# A nanobody against a nucleic acid-binding protein, one substitution at a time

The starting design is a 124-residue nanobody that sits against a largely helical face of its target, a nucleic acid-binding protein. Both the structures and the verdicts on whether a change helps, harms or preserves binding come from computation, not measurement.

Target sequence: MRKVIVNSTPLIVLCGIGKLNILKEMYEKIIITSAVFREVTAKDDSACVQIKSAGAWVHVEQIKDHGEKKMYKAKLHDGEVEVMILAQERSADLVILDDNAAKKTAKYLGLTVTGTLGVLVKAKRQGIIEEVRPLLSEMRQNGFYVSKTVESMVLEQAGE

Starting nanobody: QVQLQESGGGLVQAGGSLRLSCTVSGRISSTGAMGWFRQAAGKGREFVAAMEWSSGKTYHTDSVKGRFTISKDSAKNTMYLQMNSLKPEDTAVYYCAHTDDEVEYFLDLDLLNWGQGTQVTVSS

Here is the predicted structure of the unmutated complex.
């Protein structure tokens, strides 16, 4: 069983396109921090409903060493800092993040990292979803930024 | 951190061919990937081709399909880009890129290891 820790943005994006269940199908369960849970459920919106109704496969856990937050303060959102700390405390097999600074920090710490787009490409390659292209369109409508270069790479890797 | 060394760039007339090489210092992970990007003057870095190292599965941007072929020599830790039927619009600095993770990391250019680049100039 892989230990997969997921940050707020991937959860919000996947909920916004109605595809939160991809994470269950790919990983069986995921771990989120208390900070991520509070952030995703702060608005009474579809993400809040989906996360609260996910049940046992979305595990909420707290970090133990809050003192380490000071090492990250200047560059990262507090929730991203807790994701990094929890990933190290739990020896996470994968961390799912979308912010470039957060991804770079996670790679520096020796963590394996992917983003929401990587999850979608892998889900397509595993047959969990049929097409990535319409999901990209929905993500953009919801405010997710994708450059033309990255979009081209996503579609090429997805065989679309 | 691995180091990449490109070679094989140069000046060629339209319709000609070049073969680029990229050698990686150290071991390439079985899950690793390598690829080629290019950057024309005043433009951003553009994906050209990539290869999953162990499986040999390849990806090419549409503008080079049928003209460019990516290949490898695993014993030498070397990736090649055979460029045929070159056009003036292929003029660019060509960069080798590498990741120890799966090819999905080519979605995040800042996470890749980059070479110094080799100039390819195609005259009309």
């Amino acid at each position: 069983m892989r230990k997969v820790i997921v940050n707020s943005t991937p959860l919000i994006v996947l909920c916004g396109i109605g595809k939160l269940n991809i994470l269950k199908e790919m990983y069986e369960k995921i771990i989120i921090t208390s900070a991520v849970f509070r952030e995703v459920t702060a608005k009474d919106d579809s993400a809040c409903v989906q996360i609260k109704s996910a049940g046992a496969w979305v595990h909420v856990e707290q970090i133990k060493d809050h003192g380490e937050k000071k090492m990250y303060k200047a560059k990262l959102h507090d929730g991203e800092v807790e994701v990094m700390i929890l990933a190290q405390e739990r020896s996470a097999d994968l961390v799912i993040l979308d912010d470039n600074a957060a991804k770079k920090t996670a790679k520096y710490l020796g963590l394996t990292v992917t983003g929401t787009l990587g999850v979608l490409v892998k889900a397509k390659r595993q047959g969990i979803i049929e097409e990535v292209r319409p999901l990209l369109s929905e993500m953009r409508q919801n405010g997710f930024y994708v450059s033309k270069t990255v979009e081209s790479m996503v579609l090429e890797q997805a065989g679309e | 951190q691995v180091q990449l060394q490109e070679s094989g760039g140069g000046l060629v007339q339209a319709g000609g061919s070049l073969r680029l090489s990229c050698t990686v210092s150290g071991r390439i992970s079985s899950t690793g990937a390598m690829g080629w990007f290019r950057q024309a003057a005043g433009k951003g870095r553009e994906f050209v081709a990539a290869m999953e190292w162990s499986s040999g599965k390849t990806y090419h941007t549409d503008s080079v399909k049928g003209r460019f072929t990516i290949s490898k020599d695993s014993a030498k830790n070397t990736m090649y880009l055979q460029m045929n039927s070159l056009k003036p619009e292929d003029t660019a600095v060509y960069y080798c890129a590498h990741t120890d993770d799966e090819v999905e990391y080519f979605l995040d250019l800042d996470l890749l290891n980059w070479g110094q680049g080799t100039q390819v100039t195609v005259s009309s």

Residues are numbered sequentially along each chain, without an antibody numbering scheme.

CDR3 supplies much of the interface. Its L107 lies against a hydrophobic patch formed by the target's L117, M153 and V154, with the binder's F106 and framework F47 also touching M153. Around this patch, acidic CDR3 residues pair with the target's K103, K104, K107, K122 and R125. From CDR2, E52 and Y59 also reach R125, while framework K65 pairs with the target's E156. Each variant is made from the current lead, initially this design, and compared with it.

## D101W

The predicted outcome of D101W is no real change in binding. In CDR3, D101 forms a salt bridge with the target's K107. Tryptophan gives that up and lies against target residues K107, L111, T112 and V113, while the binder's F47 gains a backbone hydrogen bond to T149. Either the new contacts offset the lost charge pair or that pair contributes little. The starting design remains the lead.

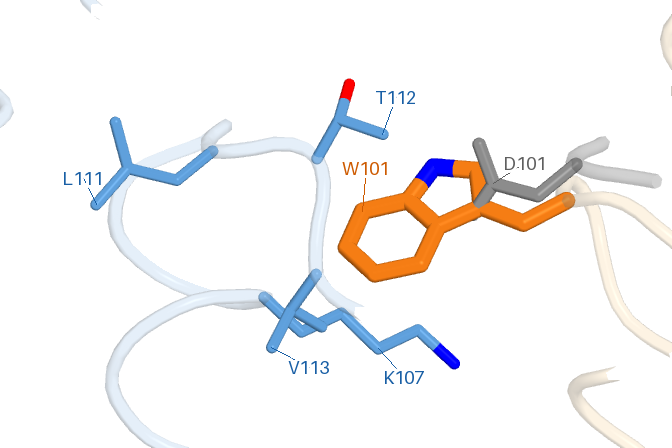
D101W near target K107, L111, T112 and V113, with the old side chain gray, the new one orange and target residues blue. Throughout, dashed lines are the polar contacts of just the one model drawn; the text follows the consensus of the predictions, so the two can differ.

## F106D

With F106D, what follows in the model is a severe impairment of binding. The CDR3 phenylalanine rests against the target's M153, whereas the aspartate variant cannot be placed reliably on the target. A carboxylate is costly to strip of water, and a methionine offers little in return, which plausibly explains the result. F106 stays.

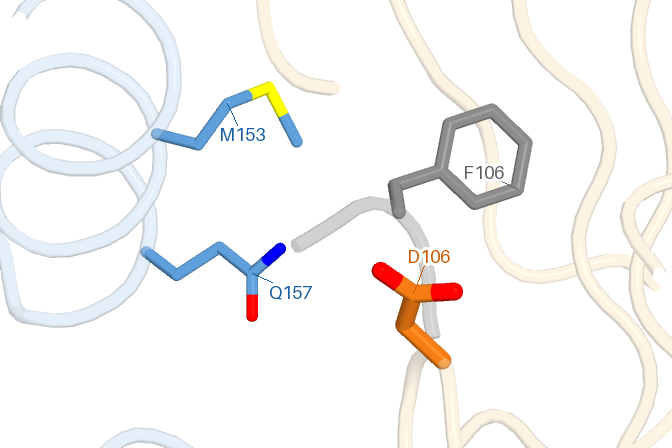
F106D near target M153 and Q157, with the variant laid onto the earlier design's pose.

## L111M

Adding L111M should make binding no different. The binder's L111, in CDR3, lies along the target's K103 and K104, and methionine keeps both while reaching K107. Lysines have long aliphatic stems that either side chain can cover, so the two seem interchangeable here. The lead keeps leucine.

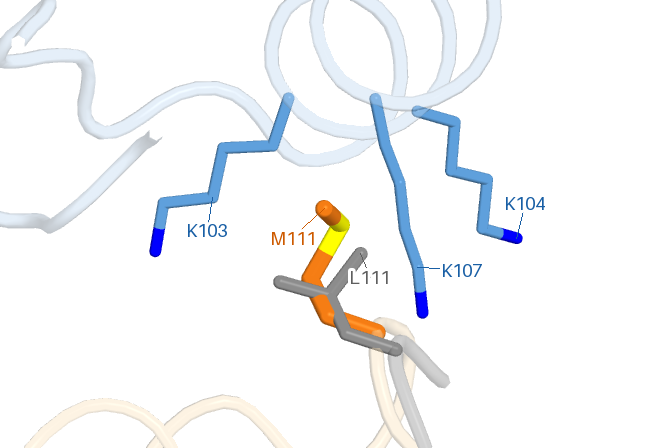
L111M beside target K103, K104 and K107.

## V103H

For V103H, the predicted call is reduced binding. This CDR3 valine hydrogen-bonds through its backbone to the target's Q157, and with histidine the model finds no dependable binding mode. Histidine has the same backbone groups, so the trouble is presumably indirect: a polar ring may not support the loop shape that a branched aliphatic side chain does. The substitution is dropped.

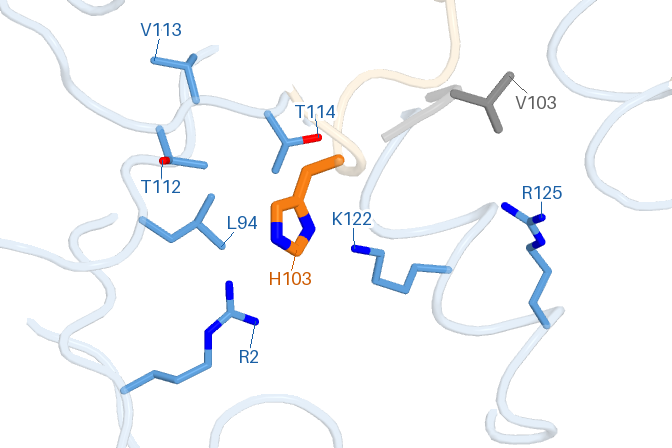
V103H laid onto the earlier design's pose, with target residues including L94, T114, K122 and R125.

## Y59G

Given Y59G, the variant is expected to fall far short of the current lead. In CDR2, Y59 hydrogen-bonds to the target's R125 and lays its ring against E156 and Q157. Glycine removes the whole side chain and loosens the backbone, and the complex becomes uncertain. The tyrosine looks like an anchor, and it is retained.

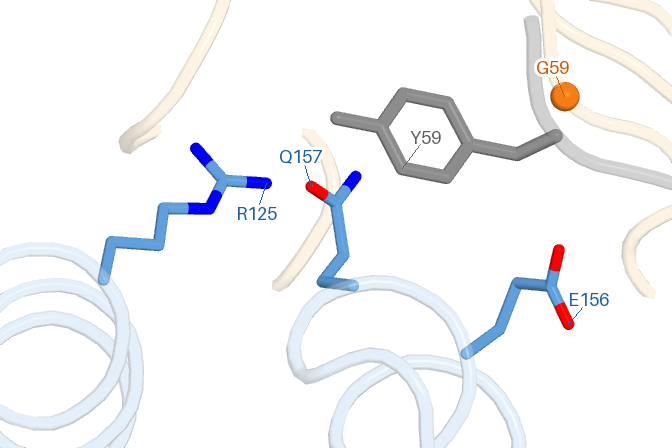
Y59G near target R125, E156 and Q157.

## L107A

The computed outcome of L107A is a loss of binding. L107 reaches from CDR3 to the target's L117, M153 and V154, and the alanine variant has no well-defined position on the target. A methyl group is probably too short to cover this hydrophobic patch. Leucine stays.

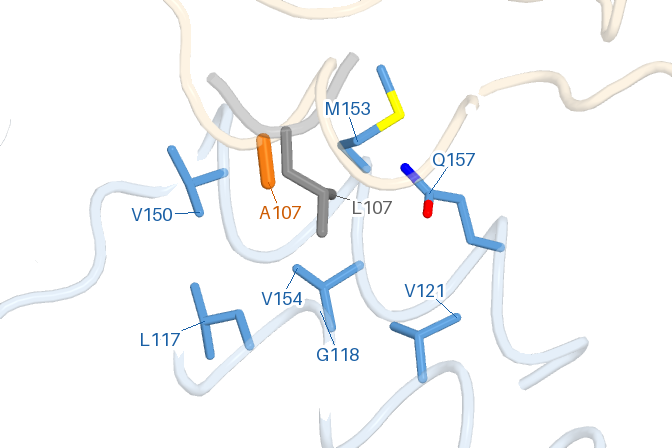
L107A among target residues including L117, M153 and V154.

## D101N

The binder is next changed by D101N, and the prediction is enhanced binding. The salt bridge to the target's K107 disappears, and asparagine makes no persistent target contact in its place, so the contacts do not explain the gain. Taken with D101W, this suggests that the charge here is dispensable. D101N becomes the current lead.

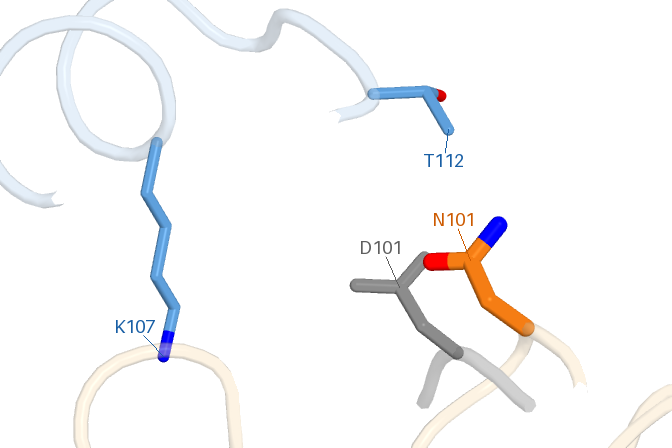
D101N near target K107 and T112.

## E52Y

Adding E52Y should make binding much weaker. In CDR2, E52 forms a salt bridge with the target's R125, and the tyrosine variant yields no trustworthy complex. The substitution removes a negative charge and adds a bulky ring at once, and either could disturb the arrangement around the arginine. The lead keeps E52.

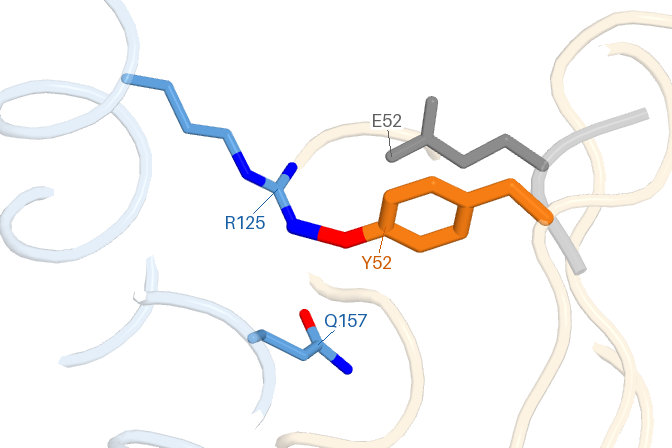
E52Y near target R125 and Q157.

## E104W

The predicted call on E104W is sharply reduced binding. In the lead, this CDR3 glutamate touches the target's V121 and pairs with R125. With tryptophan, the model cannot settle on a placement. An indole could in principle suit a valine neighbor, but it cannot replace the charge and may be too large for the space. E104 stays.

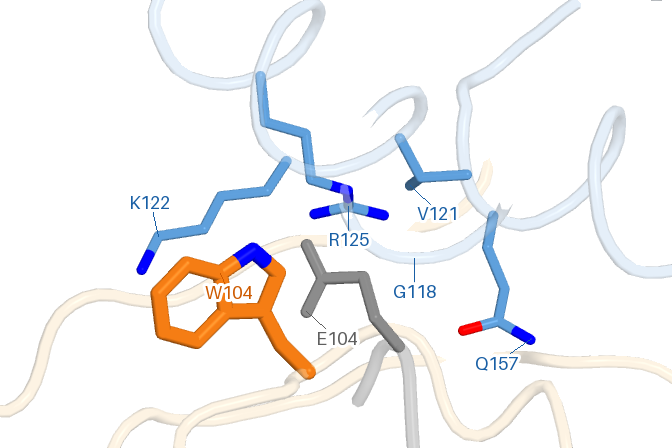
E104W among target G118, V121, K122, R125 and Q157.

## D110P

With D110P, the variant is expected to bind less well than the current lead. D110, late in CDR3, lies against the target's K104 and forms a salt bridge with it. Proline still touches K104 and adds N100, but loses the charge pair. It also restricts the backbone and removes an amide hydrogen, so the penalty may well come from the shape of the loop. It is not kept.

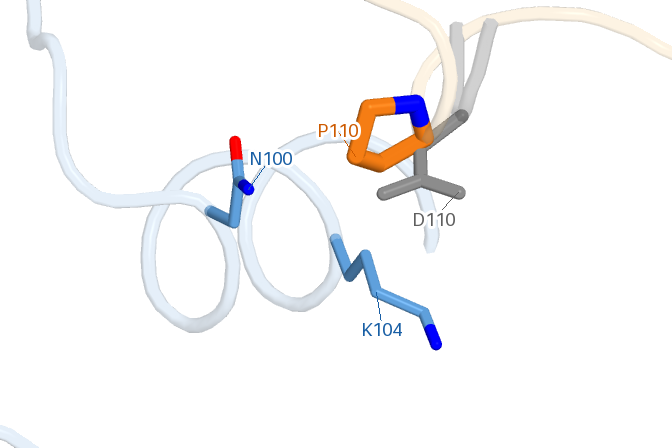
D110P beside target N100 and K104.

## V103I

The modelled outcome of V103I is a gain in binding. Like valine in the current lead, isoleucine rests against the target's Q157 and hydrogen-bonds to it through the backbone. The new contact comes next door, where the binder's E104 now meets the target's G118. Isoleucine preserves valine's branching and adds one carbon, which may seat the loop a little more snugly. The lead becomes D101N/V103I.

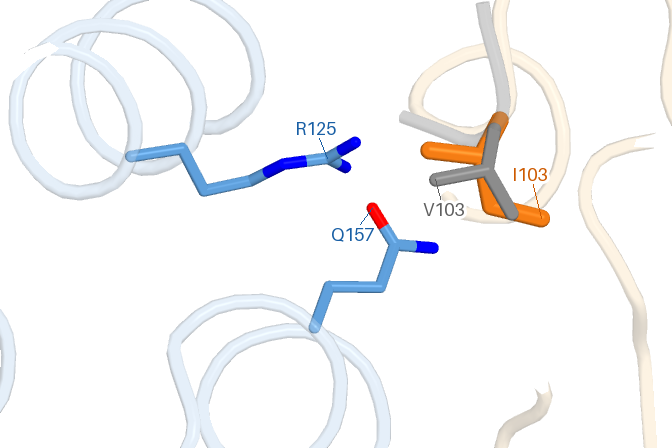
V103I near target R125 and Q157.

## Y59S

For Y59S, the computed consequence is a major impairment of binding. Serine only grazes the target's Q157, giving up tyrosine's contacts with R125 and E156. Other contacts go too: the binder's H60 and K65 lose their hydrogen bond and salt bridge, respectively, to E156, and I103 loses its hydrogen bond to Q157. New contacts from the binder's L109 to M153 and its L111 to K104 evidently do not compensate.

Together with Y59G, this suggests that the position needs the reach and surface of the ring, which a hydroxyl alone cannot supply. Y59 stays.

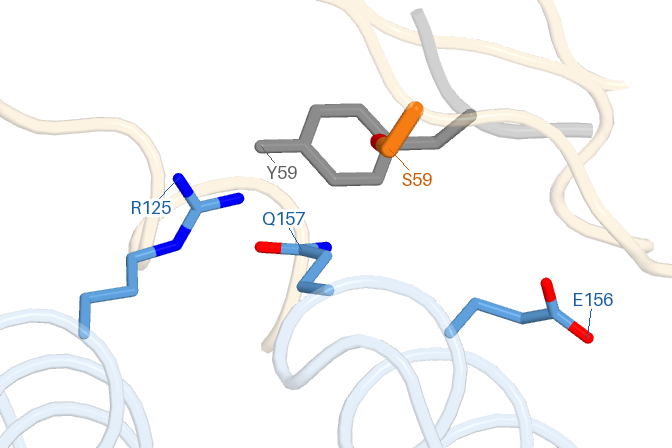
Y59S near target R125, E156 and Q157.

## D110L

Adding D110L should leave binding about where it is. Leucine loses the salt bridge to the target's K104 and touches N100 and K104, just as proline does. Since only proline carries a predicted penalty, backbone restriction is a likelier cause than the missing charge. The lead keeps aspartate.

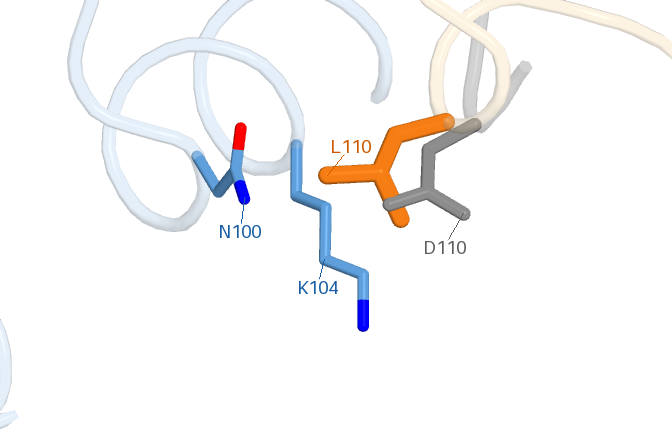
D110L beside target N100 and K104.

## D108E

The predicted call on D108E is no appreciable effect on binding. The longer CDR3 acid preserves the contact and salt bridge with the target's K103 and adds a hydrogen bond to the backbone of G115. Nearby, the binder's Y105 gains contact with L94, T112 and T114 but loses its hydrogen bond to the V113 backbone, and L107 loses contact with Q157. These exchanges appear to balance, and D108 is retained.

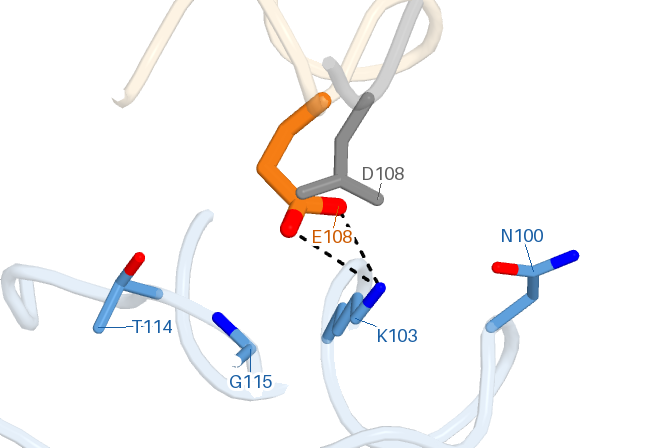
D108E near target N100, K103, T114 and G115.

## F106L

Given F106L, the variant is expected to surpass the current lead by a wide margin. By this stage F106 only brushes the target's M153 and Q157, and leucine does the same. The differences lie elsewhere. The binder's F47 gains a backbone hydrogen bond to T149, T61 a hydrogen bond to S152, and E104 a backbone hydrogen bond to Q157. Meanwhile, its H60 and Y105 lose hydrogen bonds to E156 and V113, respectively, and L107 loses contact with Q157.

A smaller hydrophobic side chain may let the framework and loop settle differently against the target's helix, without the charge that F106D brings, though the local contacts do not establish this. The lead becomes D101N/V103I/F106L.

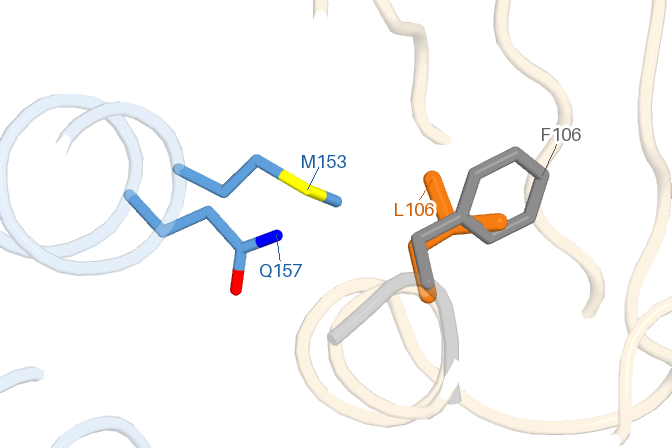
F106L near target M153 and Q157.

## E102Q

The predicted outcome of E102Q is weaker binding. In CDR3, E102 forms a salt bridge with the target's K122, and glutamine reduces this to a hydrogen bond. Because the two side chains are nearly the same size and keep the same partner, the charge itself probably matters here. E102 stays.

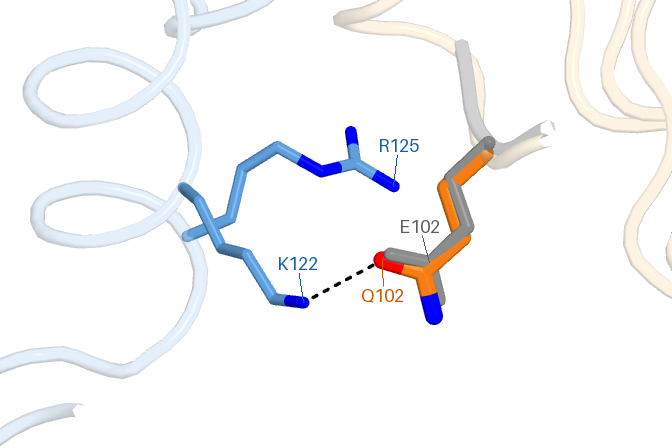
E102Q near target K122 and R125.

## I103N

With I103N, the model anticipates a large impairment of binding. Isoleucine's contacts with the target's Q157 are lost and the nanobody shifts. Asparagine instead lies against L94 and T114, with hydrogen bonds to T114 and K122. The binder's F47 and T61 exchange their hydrogen bonds to T149 and S152 for contacts with Q157 and E156, while Y59 comes against R125 and D62 moves away from the like-charged E156.

These new contacts belong to a less favorable arrangement. As with histidine, a polar side chain seems unable to hold this part of CDR3 as valine and isoleucine do. I103 is retained.

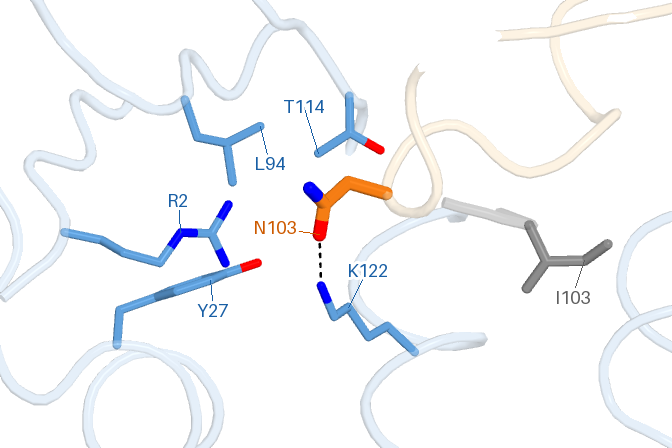
I103N with the old binder laid onto the new pose, near target R2, Y27, L94, T114 and K122.

## The resulting design

The best design overall is D101N/V103I/F106L. It is predicted to bind far better than the starting nanobody, and its interface is modelled with confidence.

Final nanobody: QVQLQESGGGLVQAGGSLRLSCTVSGRISSTGAMGWFRQAAGKGREFVAAMEWSSGKTYHTDSVKGRFTISKDSAKNTMYLQMNSLKPEDTAVYYCAHTDNEIEYLLDLDLLNWGQGTQVTVSS

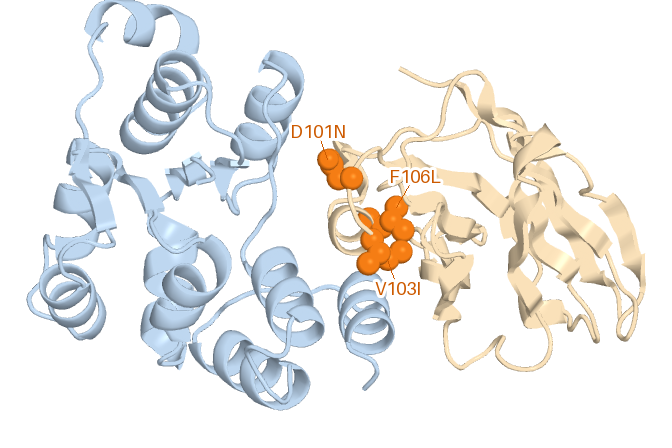
The final complex, with the target pale blue, the binder pale orange and the side chains that differ from the start as orange spheres.

## What this target wants from a binder

The predictions favor hydrophobic cover over the target's L117, M153 and V154, supplied by the binder's L107, with framework F37 and F47 also meeting M153. Beside it, they prefer leucine to phenylalanine at binder position 106 and a branched aliphatic residue, best of all isoleucine, at 103. Y59 appears to need its ring against the target's E156 and Q157.

They also favor acids facing the target's K122 and R125. In the final model, the binder's E52 pairs with R125, while E102 and E104 both pair with K122. The region facing the target's K103, K104 and K107 is more forgiving: binder position 108 accepts either acid, 110 accepts leucine, 111 accepts methionine, and 101 does better as neutral asparagine.

What the predictions disfavor in the binder is shortening Y59 or L107, neutralizing E102, replacing E52 or E104 with an aromatic ring, and introducing a polar residue at 103, aspartate at 106 or proline at 110.